# Exploring an antibody interface with a Poribacteria Smr domain

The starting design was an antibody Fv set against a strand and an adjoining loop of an Smr domain-containing protein from a Poribacteria bacterium. All structures and binding outcomes here were computed, and none was measured.

Target sequence: MVKLDLHGVKHDKIHDTVEDFILCHDPPLEIITGNSGKMKQLVIEKLSEYDFQYRYKDWMNLGSLIIYETDDCQRSEG

Starting design: VH: EVQLVESGGGLVQPDGSLRLSCAVSGYSITSESLWNWIRQAPGKGLEWVASVNYEGITLYNPSVKGRITISRDDSKNTFYLQMNSLRAEDTAVYYCARLVMIDGYVLFEVWGQGTLVTVSS VL: DIQLTQSPSSLSASVGDRVTITCRASQSLIFGNYVDLNWYQQKPGKAPKLLIYAASNLQSGVPSRFSGSGSGTDFTLTISSLQPEDFATYYCQQDFNLPFTFGQGTKVEIK

Backbone model:
Amino acid sequence: MVKLDLHGVKHDKIHDTVEDFILCHDPPLEIITGNSGKMKQLVIEKLSEYDFQYRYKDWMNLGSLIIYETDDCQRSEG
Amino acid sequence: EVQLVESGGGLVQPDGSLRLSCAVSGYSITSESLWNWIRQAPGKGLEWVASVNYEGITLYNPSVKGRITISRDDSKNTFYLQMNSLRAEDTAVYYCARLVMIDGYVLFEVWGQGTLVTVSS
Amino acid sequence: DIQLTQSPSSLSASVGDRVTITCRASQSLIFGNYVDLNWYQQKPGKAPKLLIYAASNLQSGVPSRFSGSGSGTDFTLTISSLQPEDFATYYCQQDFNLPFTFGQGTKVEIK
Repeated sequence: MVKLDLHGVKHDKIHDTVEDFILCHDPPLEIITGNSGKMKQLVIEKLSEYDFQYRYKDWMNLGSLIIYETDDCQRSEG
Repeated sequence: EVQLVESGGGLVQPDGSLRLSCAVSGYSITSESLWNWIRQAPGKGLEWVASVNYEGITLYNPSVKGRITISRDDSKNTFYLQMNSLRAEDTAVYYCARLVMIDGYVLFEVWGQGTLVTVSS
Repeated sequence: DIQLTQSPSSLSASVGDRVTITCRASQSLIFGNYVDLNWYQQKPGKAPKLLIYAASNLQSGVPSRFSGSGSGTDFTLTISSLQPEDFATYYCQQDFNLPFTFGQGTKVEIK
């Protein structure tokens, strides 16, 4: 599963960074947001422009999102 | 042994506020888990309300977002549900529950006894 | 939201009967190698108790007459020989995605 790590990316760059990532790769994808609620909000806003769904990778560690198409979902193997 | 005990339920008027507590013993709320509130209206099924993980990140059911806040106090090993602008449909038994991961599977392993919240109409 | 529809909503059965309860999800609950469906038992005035996790895994301390099966969207809880203590309401629950949801419940009553 291809990963995008958003640690250190400024909030005003998130939409473009996420868009470049999802246009260059096929789901399922992982986006590492960290614990910032604002970072998660920005990612989710961009994803809403596409026919993608998201879920948390791990219900204990909420620092990563898995991006999937409506009928295609897989858990990342660690 | 992990135990969860709810408190703070009671009768409240519409548009009122109430704060529920879940005291955790036998395990630290800062150790790996997801801490949850789940409610059940009289004679009805179960509805997940809100969660807070071991790092303090919160999750909410969209049906309650904006009116309900989950929080925690690590020094008391306790997490809370603050309910505002209460409505008749909020009348329920409120359970706290621990979601754990066992061998990659998640499950609500431990539940409290529940506390009744009644919103008078 | 992922809806879970249980069937039947209630049933009457006698001690010794084989009981089958179904749960249908509005989307697949498979995530990688995992199936994100659990079963709970609830008796009046008590909190739910976990019976089955990940569709088919029996929780520790649960009698072997309980079993679960299914994959994708269709799941079954079976009680092979109903006992007096099994008269209760049963719920399926998914943890595939938020909000976490439960089925509407199946009440098993004495005939």

Numbering runs sequentially along each chain, without a standard antibody scheme. The heavy chain gathered around the target's loop residues Met60 and Leu62. The light chain followed the strand, where light Asp36 formed a salt bridge with target Arg55, and both chains met target Trp59. Each new design was made from the best so far, called the reference, and compared with it.

## Light p.Asn97Arg

Light Asn97, in CDR-L3, hydrogen-bonded to target Tyr68 and the backbone of target Tyr54, and lay against target Arg55. In the predictions, p.Asn97Arg appeared to impair binding severely.

No reliable pose emerged, so contacts could not explain the loss. A long cationic side chain may have been hard to accommodate in this particular setting.

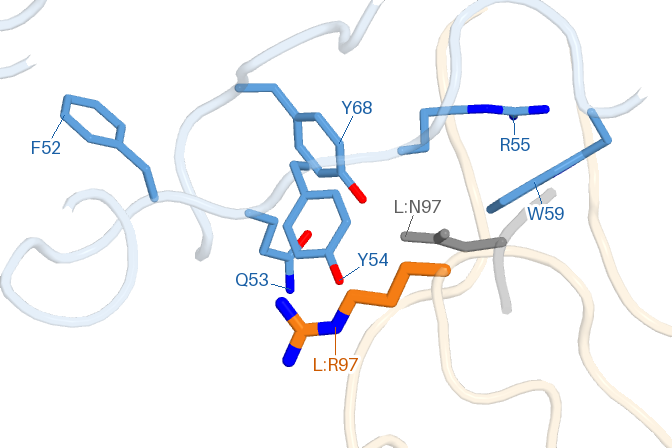
Light p.Asn97Arg with target Tyr54, Arg55 and Tyr68, showing the old side chain in gray, the new in orange and target residues in blue. The close-ups each come from a single predicted structure, whose polar contacts are dashed; the text goes by what most predictions agree on, which may be fewer bonds.

## Heavy p.Met101Trp

Heavy Met101, in CDR-H3, rested on target Met60. With p.Met101Trp, the design was expected to bind more weakly than the reference.

Tryptophan still reached that methionine, and a like-charge approach between heavy Glu32 and target Asp58 disappeared, so the contacts offered no clear cause. Perhaps a flexible side chain fitted better than a rigid ring.

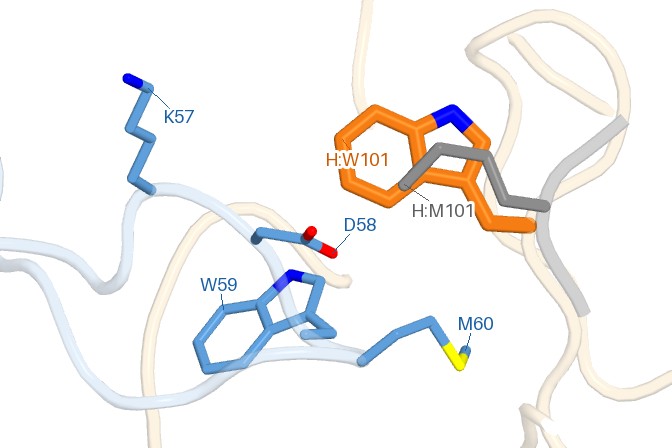
Heavy p.Met101Trp with target Asp58, Trp59 and Met60.

## Light p.Gly32Leu

Light Gly32, in CDR-L1, only grazed target Cys73. With leucine in its place, predicted binding improved.

The new side chain settled against target Met1, plausibly adding hydrophobic contact where glycine had no side chain to offer. This design became the reference.

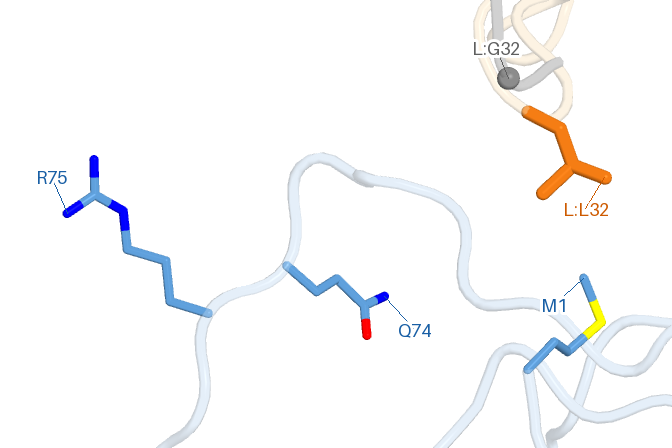
Light p.Gly32Leu with target Met1, Gln74 and Arg75.

## Heavy p.Leu34Pro and p.Tyr54Val, light p.Phe31Trp

Heavy Leu34 brushed target Trp59 and Met60, heavy Tyr54 lay on that same methionine, and light Phe31 met target Arg55, Ile66 and Tyr68. Given all three mutations, the model expected greatly diminished binding.

Proline reached target Met60, but valine made no lasting contact and tryptophan missed target Tyr68. Heavy Asn53 also lost its hold on the target loop. A looser CDR-H2 grip was a plausible cause, though no mutation could be singled out.

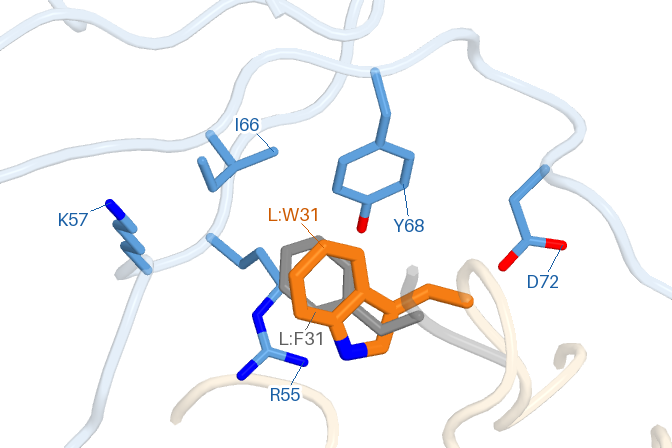
Light p.Phe31Trp with target Arg55, Ile66 and Tyr68.

## Heavy p.Asn53His and p.Val106Ala, light p.Asn97Arg

Heavy Asn53 bonded to the backbone of target Met60 and touched target Leu62, while heavy Val106 leaned on target Trp59. Light Asn97 bonded to the backbone of target Tyr54 and lay against target Arg55. The computed verdict on the combination was a gain, and it became the reference.

Histidine hydrogen-bonded to the backbone of both target Trp59 and Met60, while alanine hardly reached the target. Arginine bonded to target Gln53 and Tyr68. Heavy Tyr54 gained a bond to the backbone of target Met60, and light Gln27 one to target Tyr68. This richer network probably helped. Since p.Asn97Arg alone had fared badly in the starting design, its effect seemed to depend on the other mutations present.

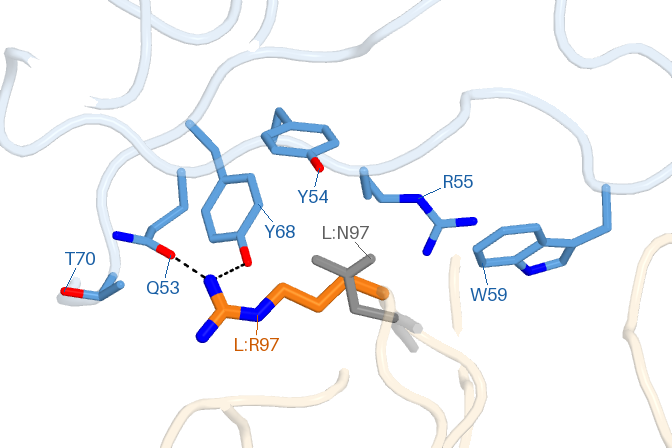
Light p.Asn97Arg with target Gln53, Arg55 and Tyr68.

## Heavy p.Tyr54Phe, p.Ile57Thr and p.Leu59Val

In CDR-H2, heavy Tyr54 bonded to the backbone of target Met60, heavy Ile57 touched target Asn35 and Leu62, and heavy Leu59 touched target Tyr56 and Leu62. The triple mutant was predicted to bind far more loosely than the reference.

Phenylalanine, lacking a hydroxyl, kept the packing but lost the bond. Threonine no longer reached target Asn35, and valine merely skimmed target Leu62. Trimming all three side chains probably left the loop too little to hold.

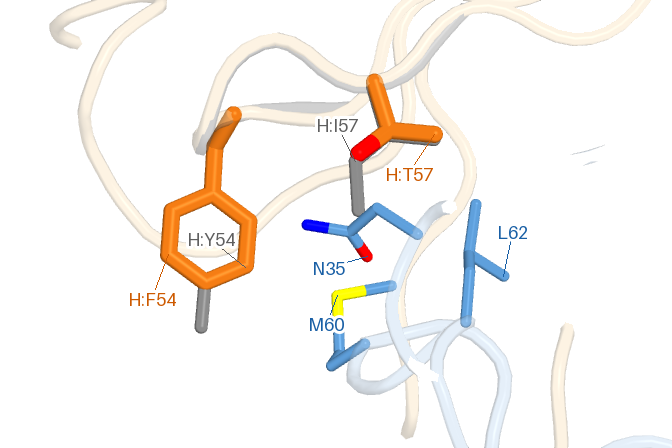
Heavy p.Ile57Thr and p.Tyr54Phe with target Asn35, Met60 and Leu62, the old binder overlaid on the new pose.

## Light p.Arg97Leu

Light Arg97 bonded to target Gln53 and Tyr68 and lay along target Arg55. In the model, p.Arg97Leu appeared to weaken binding sharply.

Leucine kept the packing but could form neither bond, and light Gln27 also let go of target Tyr68. Hydrophobic contact alone seemed insufficient here.

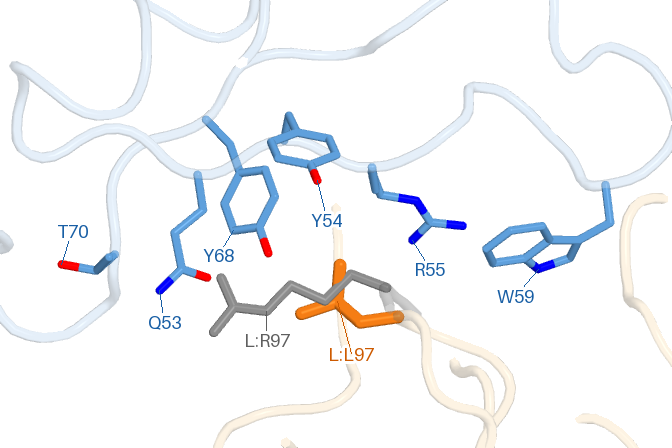
Light p.Arg97Leu with target Gln53, Arg55 and Tyr68.

## Heavy p.Ser33Met, light p.Leu32Trp and p.Leu98Lys

In the reference, heavy Ser33 and light Leu32 made only glancing contact with target Met60 and Met1, respectively. Light Leu98 sat against target Tyr56 and Trp59. One would expect this variant to bind far more weakly.

The model found no dependable pose. Added bulk, or a charge beside the aromatic pair, could have been responsible.

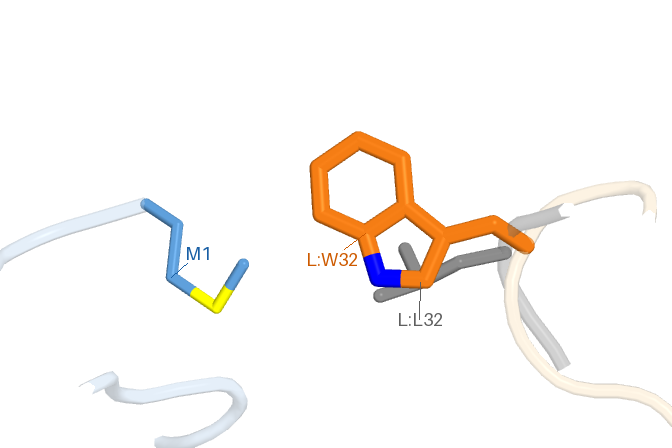
Light p.Leu32Trp with target Met1, the variant overlaid on the earlier design's pose.

## Light p.Leu98Tyr

Light Leu98 bridged the rings of target Tyr56 and Trp59. With p.Leu98Tyr, predicted binding suffered.

Tyrosine kept contact with target Tyr56 but lost Trp59, as did heavy His53's hydrogen bond to the target backbone. The larger ring may have fitted poorly beside the tryptophan.

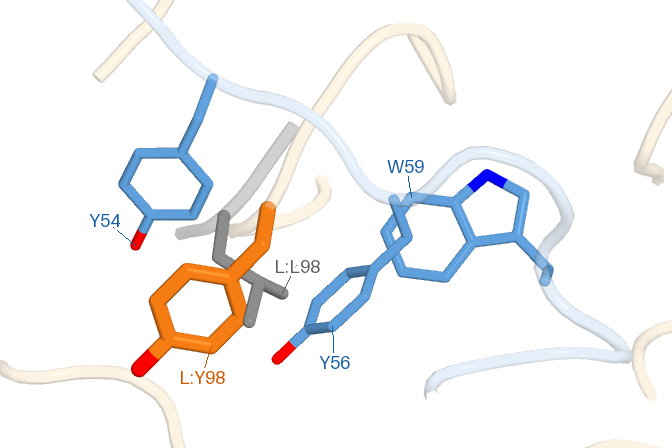
Light p.Leu98Tyr with target Tyr54, Tyr56 and Trp59.

## Light p.Arg97Met

This mutation put a long, uncharged side chain in place of light Arg97, the bonding partner of target Gln53 and Tyr68. The model expected much weaker binding.

Methionine only brushed target Gln53, Tyr54 and Trp59. As with leucine, the missing polar tip was the likely problem.

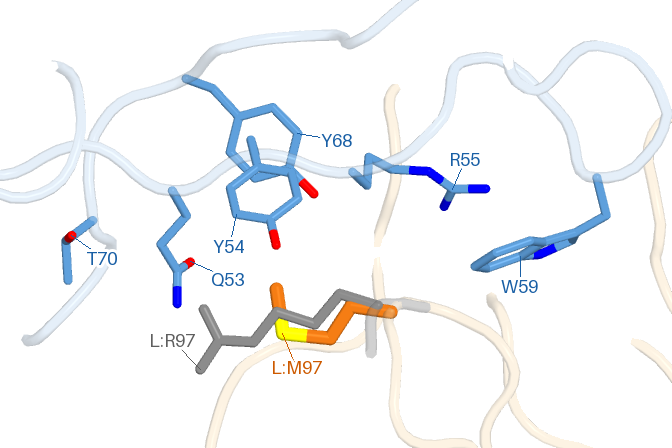
Light p.Arg97Met with target Gln53, Tyr54, Trp59 and Tyr68.

## Light p.Arg97Asn

Here light Arg97, with its bonds to target Gln53 and Tyr68, reverted to the starting residue. The predicted verdict was a loss.

Asparagine regained its bond to the backbone of target Tyr54, perhaps explaining why it cost less than leucine or methionine. Light Gln27's bond to target Tyr68 vanished, however. This single reversion showed that the predictions preferred arginine in the current background.

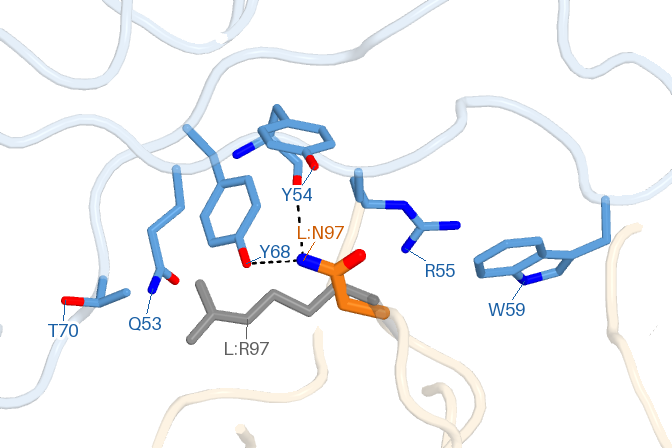
Light p.Arg97Asn with target Gln53, Tyr54, Arg55 and Tyr68.

## Light p.Leu98Ile

Light Leu98, against target Tyr56 and Trp59, was exchanged for its isomer. Predicted binding was about level with the reference, which stayed in place.

Isoleucine gave up target Tyr56 but kept Trp59. Read alongside p.Leu98Tyr, this suggested that aliphatic contact with the tryptophan mattered more.

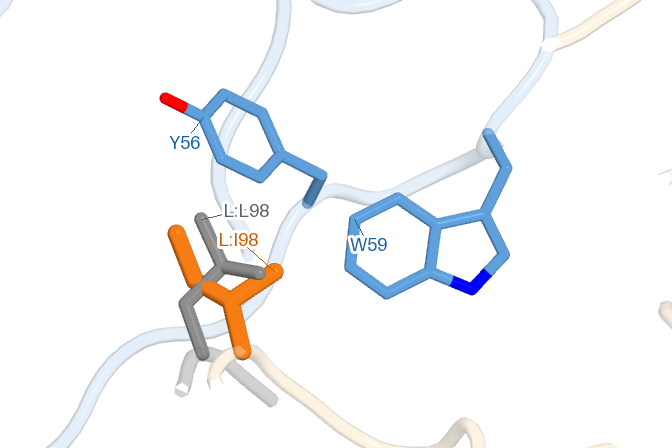
Light p.Leu98Ile with target Tyr56 and Trp59.

## Heavy p.Ser33Pro

Heavy Ser33, in CDR-H1, scarcely reached target Met60. The mutation p.Ser33Pro appeared to have little effect on predicted binding and was not carried forward.

The pose shifted, and proline nestled against target Trp59 and Met60. Meanwhile heavy Glu32 left target Met60, and light Phe31 traded target Pro28 and Tyr68 for Arg55. Gains and losses may have cancelled.

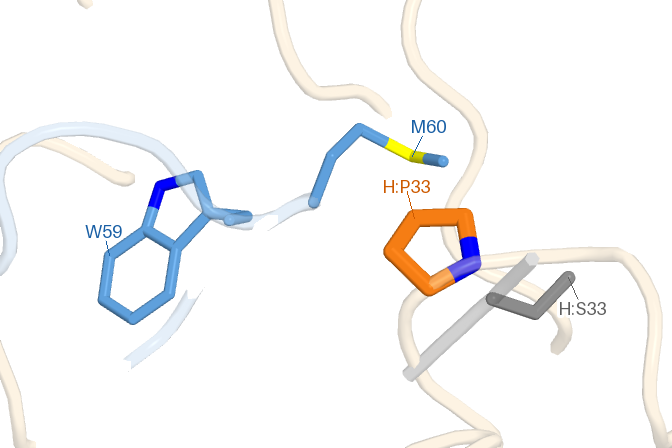
Heavy p.Ser33Pro with target Trp59 and Met60.

## Heavy p.Val100Ile, light p.Arg97Ser and p.Leu98Glu

Heavy Val100 grazed target Met60, light Arg97 bonded to target Gln53 and Tyr68, and light Leu98 met target Tyr56 and Trp59. This variant was expected to bind less tightly than the reference.

Isoleucine remained peripheral, and serine made only faint contacts. Glutamate hydrogen-bonded to target Tyr56 and stayed against Trp59. Losing arginine's bonds probably contributed, although the effects could not be separated.

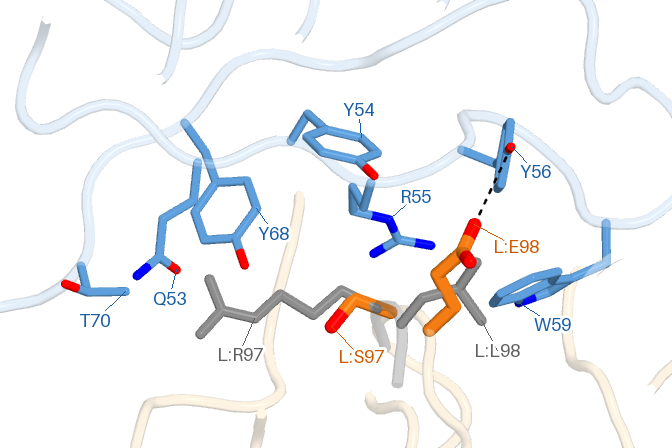
Light p.Arg97Ser and p.Leu98Glu with target Gln53, Tyr56, Trp59 and Tyr68.

## Heavy p.Glu32Thr and p.Leu34Met, light p.Leu98Glu

Heavy Glu32 rested on target Met60, heavy Leu34 just reached it, and light Leu98 spanned target Tyr56 and Trp59. With these three mutations, predicted binding suffered badly.

Threonine kept its contact and methionine met target Trp59. Glutamate also touched that tryptophan, but this time made no bond to target Tyr56. An unpartnered charge beside an aromatic ring may have been costly, though it was not tested alone.

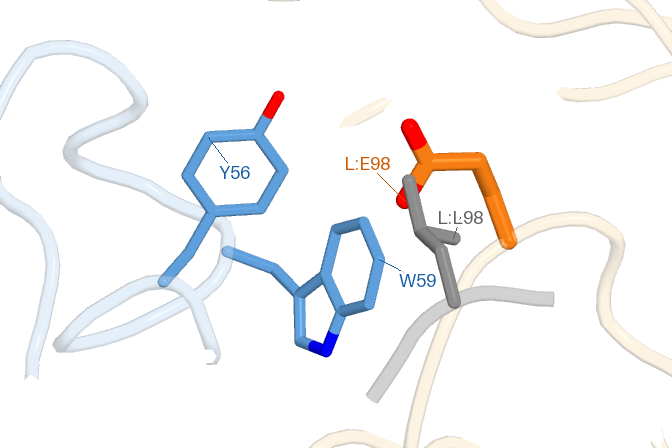
Light p.Leu98Glu with target Tyr56 and Trp59.

## Heavy p.Glu32Lys, light p.Tyr34Ser and p.Arg97Asn

Heavy Glu32 lay on target Met60. Light Tyr34 leaned on target Arg55 and bonded to the backbone of target Lys57, while light Arg97 held target Gln53 and Tyr68. Given these mutations, the model expected diminished binding.

Lysine hardly touched the target, serine lost steady contact, and asparagine again bonded to the backbone of target Tyr54. Because p.Arg97Asn alone had also been a predicted loss, the roles of the other two remained unclear.

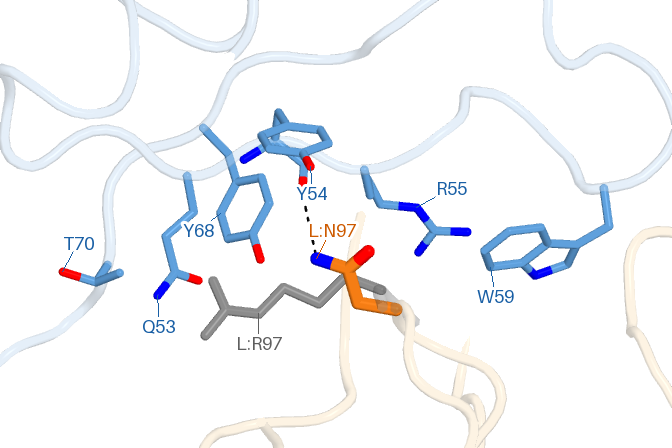
Light p.Arg97Asn with target Gln53, Tyr54, Arg55 and Tyr68.

## Heavy p.Ile57Tyr

Heavy Ile57 sat against target Asn35 and Leu62. The computed verdict on p.Ile57Tyr was a loss.

Tyrosine kept both contacts, but heavy Leu59 left target Tyr56, light Gln27 lost its bond to target Tyr68, and light Arg97 came off target Arg55. The bulkier ring may have disturbed the fit farther along the interface.

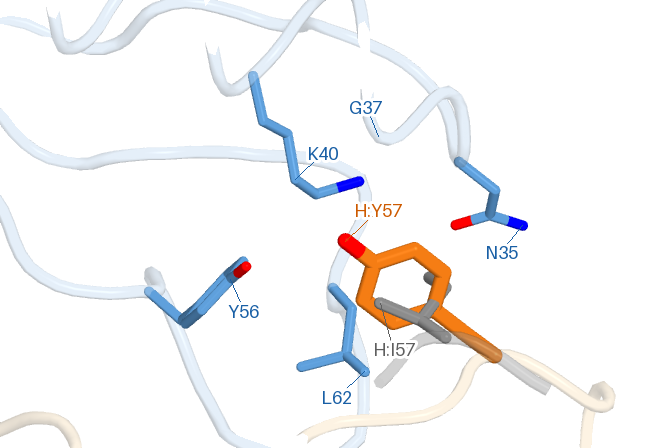
Heavy p.Ile57Tyr with target Asn35, Tyr56 and Leu62.

## Heavy p.Leu34Lys

Heavy Leu34 had only marginal contact with target Met60. With p.Leu34Lys, the design was predicted to bind far more loosely than the reference.

No trustworthy pose was available to explain this. Lysine may have brought a charge too near the hydrophobic target loop, or unsettled the antibody's own packing.

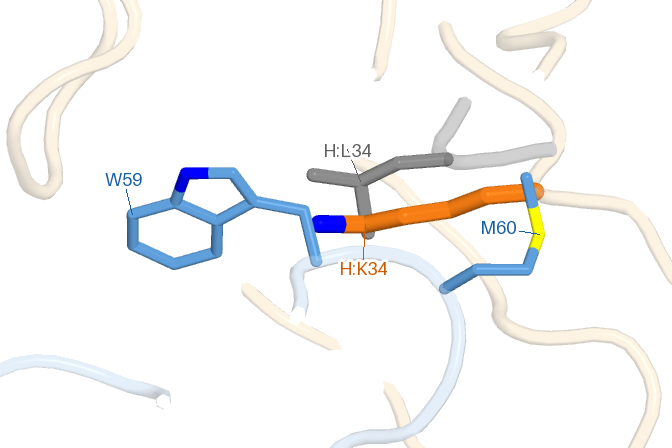
Heavy p.Leu34Lys with target Trp59 and Met60.

## The best design and what the target wants

The best design carried heavy p.Asn53His and p.Val106Ala with light p.Gly32Leu and p.Asn97Arg. It was predicted to bind far better than the starting design, with moderate confidence in the modelled interface.

Final design: VH: EVQLVESGGGLVQPDGSLRLSCAVSGYSITSESLWNWIRQAPGKGLEWVASVHYEGITLYNPSVKGRITISRDDSKNTFYLQMNSLRAEDTAVYYCARLVMIDGYALFEVWGQGTLVTVSS VL: DIQLTQSPSSLSASVGDRVTITCRASQSLIFLNYVDLNWYQQKPGKAPKLLIYAASNLQSGVPSRFSGSGSGTDFTLTISSLQPEDFATYYCQQDFRLPFTFGQGTKVEIK

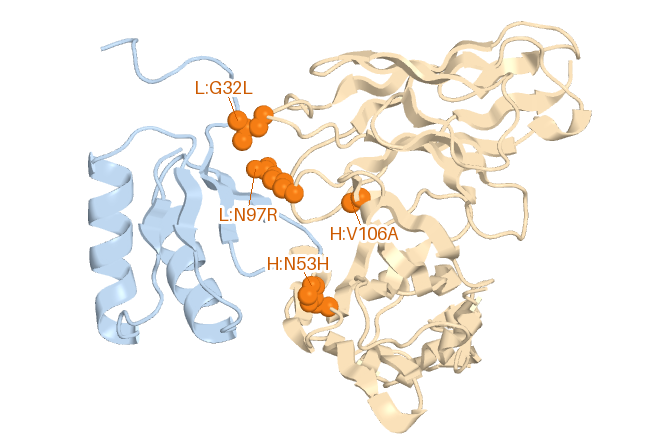
The whole final complex, with the target in pale blue, the binder in pale orange and side chains that differ from the start as orange spheres.

Around the target's Trp59, Met60 and Leu62, the predictions favored hydrophobic packing combined with hydrogen bonds to the backbone. Heavy His53 and Tyr54 supplied bonds, though neither was tested alone. Heavy Ile57, Leu59 and Met101 and light Phe100 supplied packing, and light 98 did best with leucine or isoleucine against target Trp59.

Along the target's strands, the predictions favored polar partners. Light Arg97 reached target Gln53 and Tyr68 and was the preferred residue there, but only once the other mutations were present. Light Gln27 also bonded to target Tyr68, and light Asp36 paired with target Arg55. At the edge, leucine was favored over glycine at light 32, near target Met1.

The predictions argued against nonpolar replacements at light 97, large aromatic rings at heavy 57, heavy 101 or light 98, lysine at heavy 34, and trimming several CDR-H2 side chains at once. Every design with a charge at light 98 was also predicted to bind worse, although each carried other mutations too.